Interviewer: The target is C-type lectin domain family 2 member L isoform X3, from Neognathae, possibly a single domain of it.

Target sequence: MCLETGQPTRGASWDSPALLDLEPCPDDWLYYKRKCYYHSGSVADWNSSQKFCSDFGASLAVIDHPQDLEFIVYRMRTIDFWIGLQKTENKFFWVNGESLNTNLFHVNISDDGDCVHINSAFVSTKKCSSQRNWLCTLGQFDPKTIS

Starting minibinder: MKIEEIREEIEKTLGIKAEIHQSGGEEDKIDGEYDEASISAKIGKKEFLIAYDIKNSQIVLLDFNDRKSYSYKEPPEKALKKVLEILKKAKKEQ

All structures and binding outcomes here are computed rather than measured.

The first candidate changes binder glutamate 36 to serine, in strand 2, where the glutamate hydrogen-bonds to target Asn119 and Ser124. Does this reduce predicted affinity?

Designer: No, predicted affinity stays about the same, and the starting design remains the incumbent. Serine keeps the hydrogen bond to Asn119, which may be enough here.

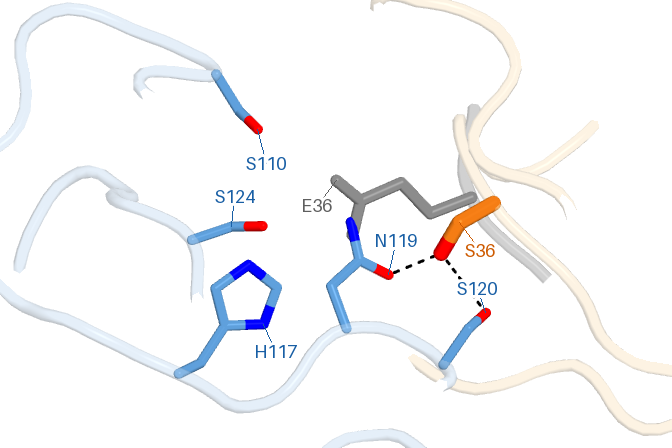
Glutamate 36 to serine with target Asn119 and Ser124, showing the old side chain in gray, the new in orange and target residues in blue. Dashes in these pictures mark polar contacts in a single prediction; the text counts only contacts that most of the models share.

Interviewer: Binder loop residue Asp28 hydrogen-bonds to target Ser130 and forms a salt bridge with Arg132. True or false: changing aspartate 28 to asparagine loosens predicted binding.

Designer: True, it is predicted to bind less tightly, so aspartate stays. The candidate cannot be placed reliably on the target. Asparagine is similar in size but neutral, so the lost attraction to Arg132 is a plausible cause.

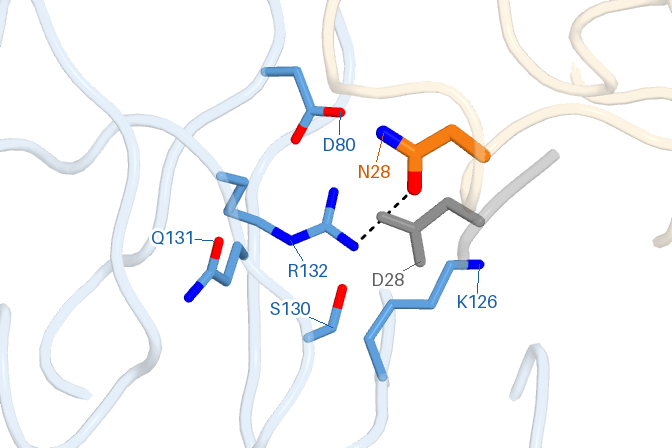
Aspartate 28 to asparagine, with target Ser130 and Arg132.

Interviewer: In another binder loop, Lys55 rests against target Ser110 and hydrogen-bonds to its backbone. Does changing lysine 55 to tyrosine strengthen modelled binding?

Designer: No, modelled binding is about the same, and lysine stays. Tyrosine lies against target Ile109 and Ser110, perhaps making up in packing for the lost hydrogen bond.

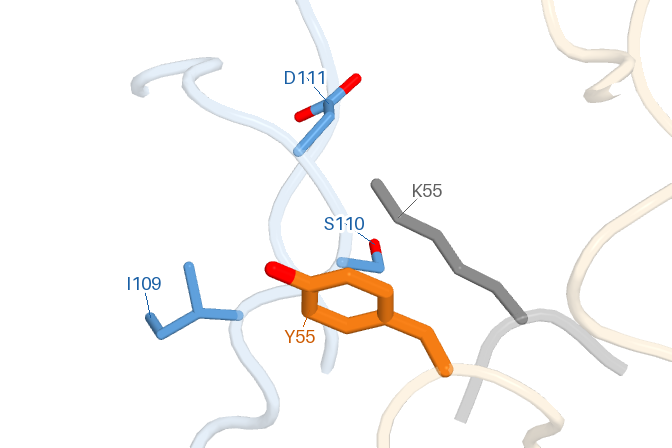
Lysine 55 to tyrosine, with target Ile109 and Ser110.

Interviewer: Binder Arg67, in strand 5, only grazes target Gln67 and Glu70. How does changing arginine 67 to glutamate affect the computed favourability of binding?

Designer: It goes up, and this candidate becomes the incumbent. Glu67 sits against target Tyr74. Binder Leu62 trades target Ala121 for Tyr74, the backbone of binder Lys68 hydrogen-bonds to Tyr74, and binder Phe64 reaches target Arg77. Reversing the charge may help this region settle beside a target stretch carrying Arg75 and Arg77.

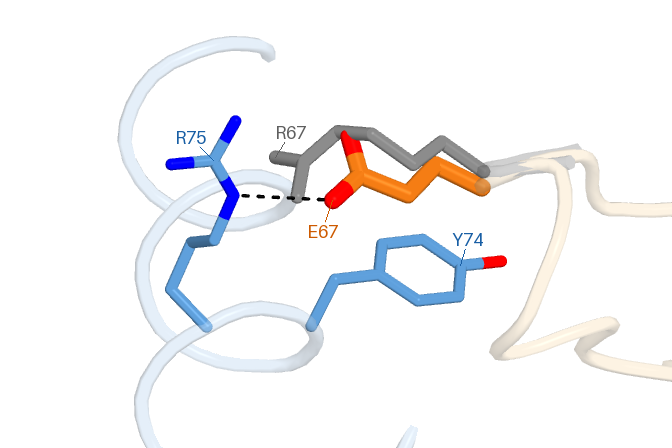
Arginine 67 to glutamate, with the old binder laid onto the new pose beside target Tyr74 and Arg75.

Interviewer: Binder loop residue Phe64 now touches target Tyr74 and Arg77. Does changing phenylalanine 64 to leucine reduce predicted affinity?

Designer: No, it raises predicted affinity, so Leu64 joins Glu67 in the incumbent. Leucine keeps both partners, while binder Ser23 gains contact with target Arg132. A smaller hydrophobic side chain may fit more comfortably, though the contacts alone don't establish why.

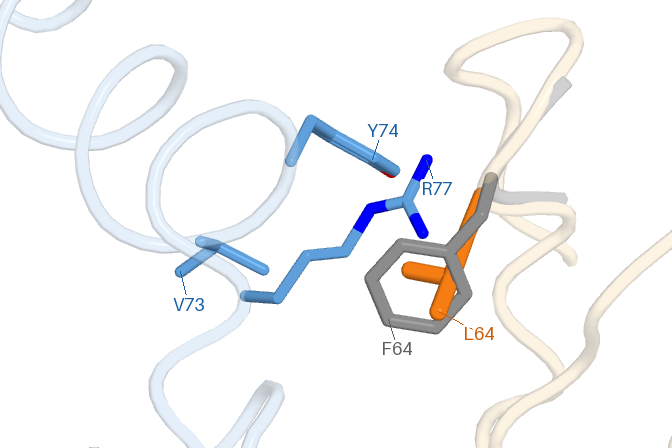
Phenylalanine 64 to leucine, with target Tyr74 and Arg77.

Interviewer: Gly25, in a binder loop, just brushes target Ser130 and Gln131. True or false: the glycine 25 to proline candidate is predicted to bind less tightly than the incumbent.

Designer: True, and by a wide margin, so glycine stays. Proline presses against target Arg132 and the binder shifts. Binder Ser23 loses Arg132, while binder Glu27 exchanges its Ser130 packing and its bond to the Gln131 backbone for a hydrogen bond to Ser130. Binder Asp28 ends up near target Asp80, another negative charge. The rigid ring probably distorts the loop.

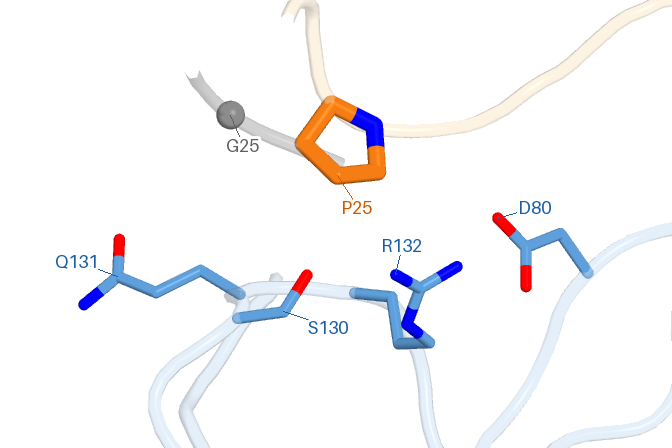
Glycine 25 to proline, with target Asp80, Ser130, Gln131 and Arg132.

Interviewer: In the incumbent, Glu36 hydrogen-bonds to target His117, Asn119 and Ser124, and lies against Lys126, forming a salt bridge. Does changing glutamate 36 to tyrosine strengthen predicted binding?

Designer: No, predicted binding gets far weaker, and the edit is dropped. Tyrosine touches His117, Asn119 and Lys126 without those polar bonds. Binder Ser23 also loses target Arg132, and binder Glu27 loses target Ser130 and Gln131. Since serine was tolerated earlier, bulk in this polar site may matter more than lost charge.

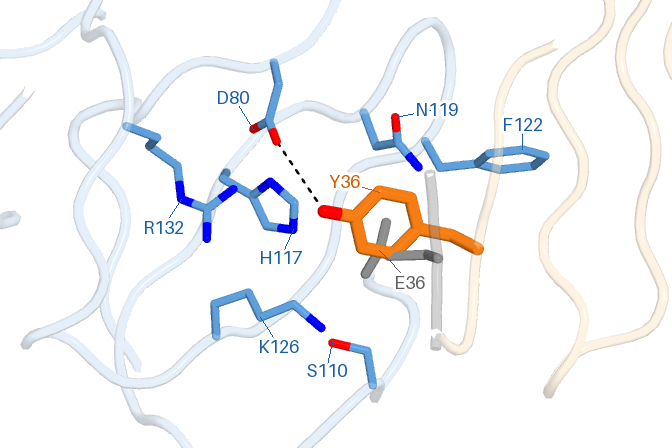
Glutamate 36 to tyrosine, with target His117, Asn119 and Lys126.

Interviewer: Within that same polar network, how does changing glutamate 36 to arginine affect the computed favourability of binding?

Designer: It falls steeply, so glutamate stays. No dependable bound arrangement emerges, but a long, positive side chain would plausibly crowd the site and repel target Lys126.

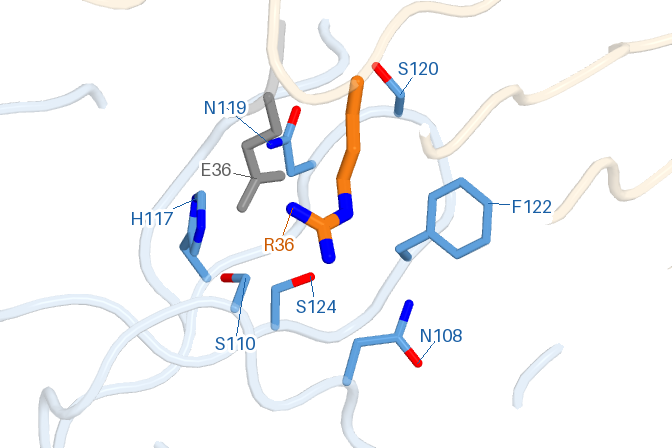
Glutamate 36 to arginine, with target His117, Asn119 and Ser124.

Interviewer: Binder loop residue Asn65 has only glancing contact with target Arg77. Does changing asparagine 65 to aspartate reduce expected affinity?

Designer: No, expected affinity is essentially unchanged, and the incumbent stands. Aspartate forms a salt bridge with Arg77, but the cost of drawing the charges out of water may cancel the benefit.

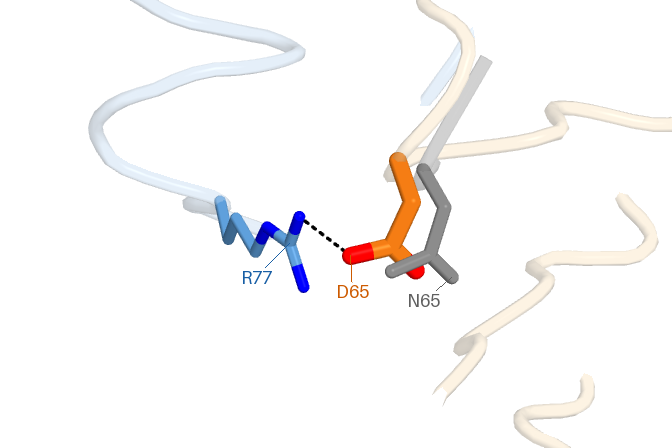
Asparagine 65 to aspartate, with target Arg77.

Interviewer: Back to binder Gly25, at the fringe of target Ser130 and Gln131. True or false: changing glycine 25 to glutamate loosens modelled binding.

Designer: True, modelled binding is weaker, so glycine stays. Glutamate only skims target Ser129 and Gln131. Binder Ser23 loses target Arg132, and binder Glu27 loses Ser130 and Gln131. Together with the proline result, this suggests the loop relies on glycine's backbone freedom.

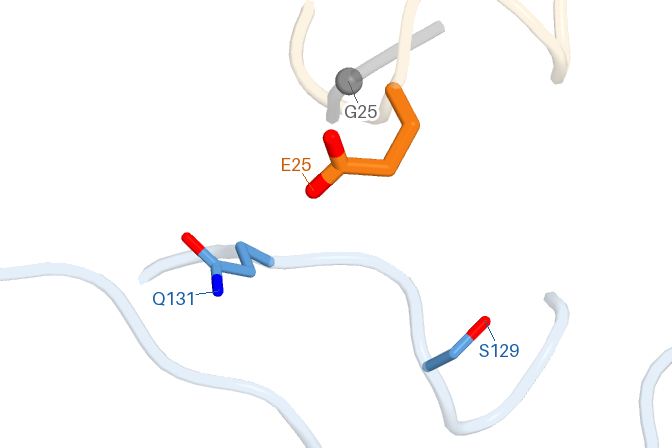
Glycine 25 to glutamate, with target Ser129 and Gln131.

Interviewer: Binder Glu67 leans on target Tyr74. Does changing glutamate 67 to proline strengthen predicted binding?

Designer: No, predicted binding gets weaker, and glutamate is kept. Proline still touches Tyr74, so the contacts don't explain the drop. It lacks both the negative charge and a backbone hydrogen-bond donor, and may suit strand 5 poorly.

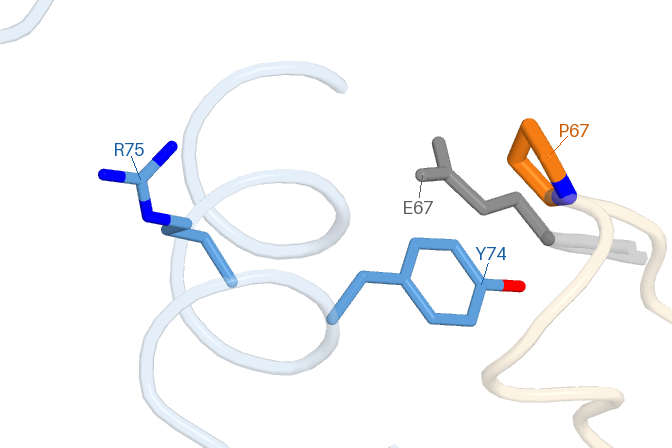
Glutamate 67 to proline, with target Tyr74 and Arg75.

Interviewer: Binder loop residue Asp35 hydrogen-bonds to target Ser110 and pairs with the charge of Lys126. How does changing aspartate 35 to glutamate affect the computed favourability of binding?

Designer: It is largely unaffected, and aspartate stays. Glutamate keeps the salt bridge but loses the Ser110 bond, which suggests that bond is dispensable.

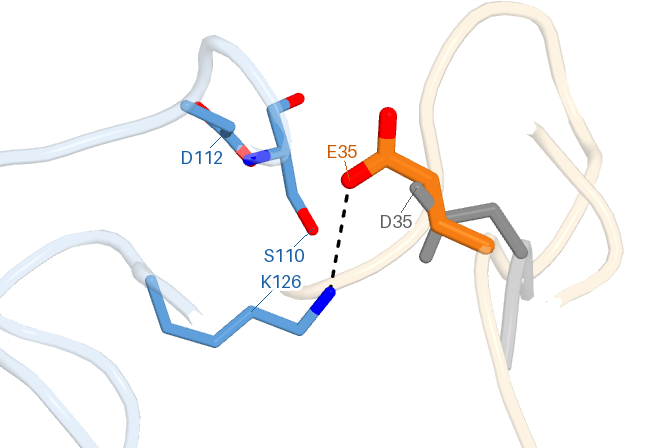
Aspartate 35 to glutamate, with target Ser110 and Lys126.

Interviewer: Binder loop residue Glu27 lies against target Ser130 and hydrogen-bonds to the Gln131 backbone. Does changing glutamate 27 to arginine reduce predicted affinity?

Designer: Yes, predicted affinity falls, and the edit is dropped. Arginine finds no lasting contact with the target. It cannot replace glutamate as a hydrogen-bond acceptor, and its charge may be unwelcome near target Arg132.

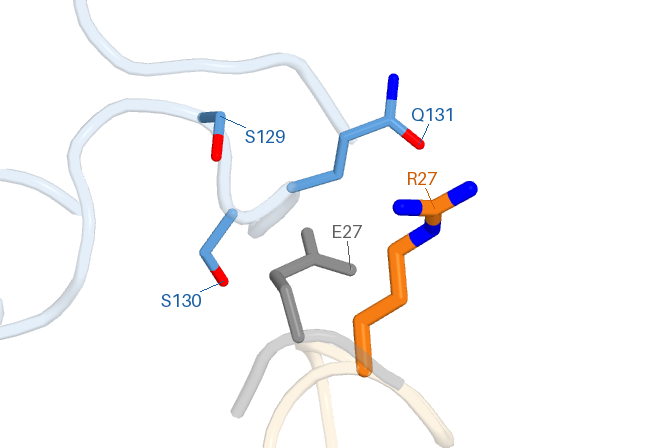
Glutamate 27 to arginine, with target Ser129, Ser130 and Gln131.

Interviewer: Binder Lys68, in strand 5, hydrogen-bonds through its backbone to target Tyr74. True or false: the lysine 68 to glutamine candidate is predicted to bind less tightly than the incumbent.

Designer: False; predicted binding is roughly equal, and lysine stays. Glutamine hardly reaches Tyr74, so that hydrogen bond seems to contribute little.

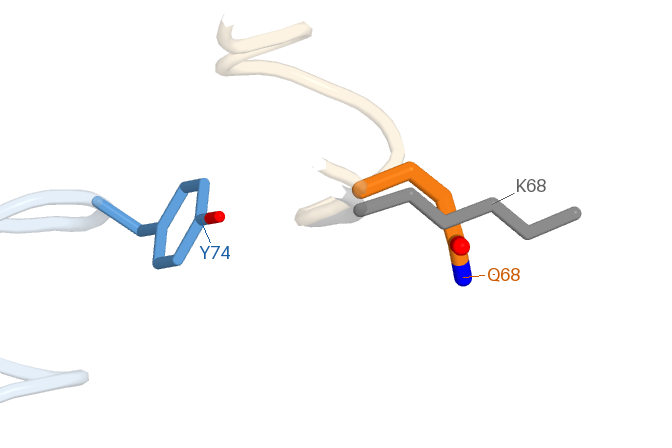
Lysine 68 to glutamine, with target Tyr74.

Interviewer: Binder loop residue Ser23 hydrogen-bonds to target Asp80 and touches Arg132. Does changing serine 23 to lysine strengthen modelled binding?

Designer: No, modelled binding stays about the same, so serine remains. Lysine lies along Asp80 and Arg132 and hydrogen-bonds to target Asn133. The hydrogen bond to Asp80 disappears, as does binder Glu27's bond to the target Gln131 backbone, so gains and losses may balance.

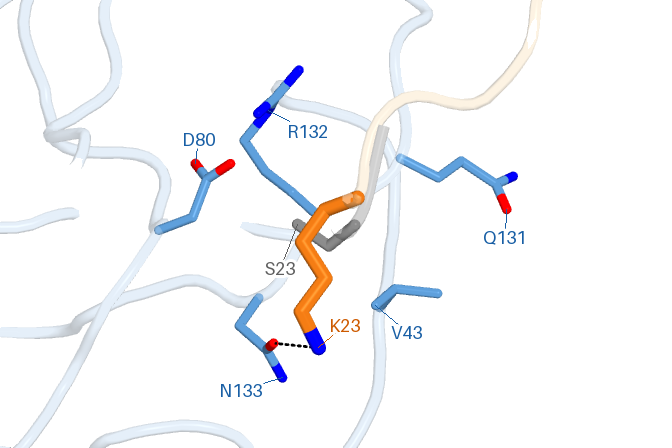
Serine 23 to lysine, with target Asp80, Gln131, Arg132 and Asn133.

Interviewer: Which design is best overall?

Designer: The one carrying arginine 67 to glutamate and phenylalanine 64 to leucine. It is predicted to bind far better than the start, with a confidently modelled interface.

Final sequence: MKIEEIREEIEKTLGIKAEIHQSGGEEDKIDGEYDEASISAKIGKKEFLIAYDIKNSQIVLLDLNDEKSYSYKEPPEKALKKVLEILKKAKKEQ

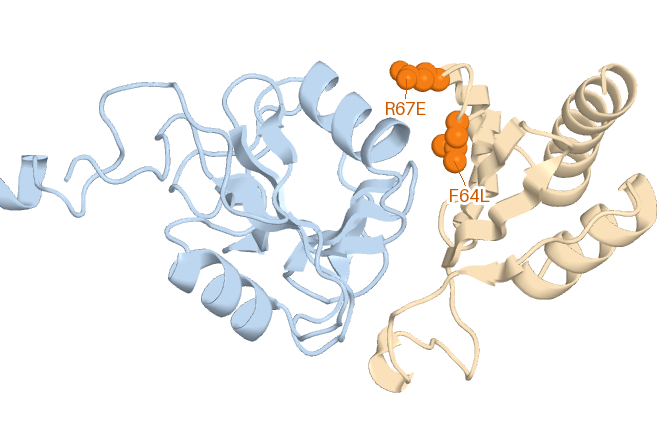
The final complex, with the target in pale blue, the binder in pale orange and the edited side chains, Leu64 and Glu67, as orange spheres.

Interviewer: What does this target want from a binder?

Designer: Around target Tyr74 and Arg77, the predictions favor leucine over phenylalanine at binder position 64, and glutamate over arginine or proline at 67. They also favor acidic residues at binder positions 27 and 28, facing the target loop from Ser130 to Arg132, with glycine at 25. Either acid at binder position 35 pairs with target Lys126. Position 36 suits glutamate, although a small polar serine does about as well in the starting design.

Binder Ala51, Asp53, Gln58 and Val60 surround target Phe122, and binder His21 and Leu49 cover target Ile79, but no edit tests their importance.

The predictions argue against tyrosine or arginine at binder position 36, arginine at 27, neutralizing Asp28, and replacing Gly25. New contacts from positions 23, 55 and 65 bring no clear predicted gain, so an extra contact alone is no reason to keep an edit.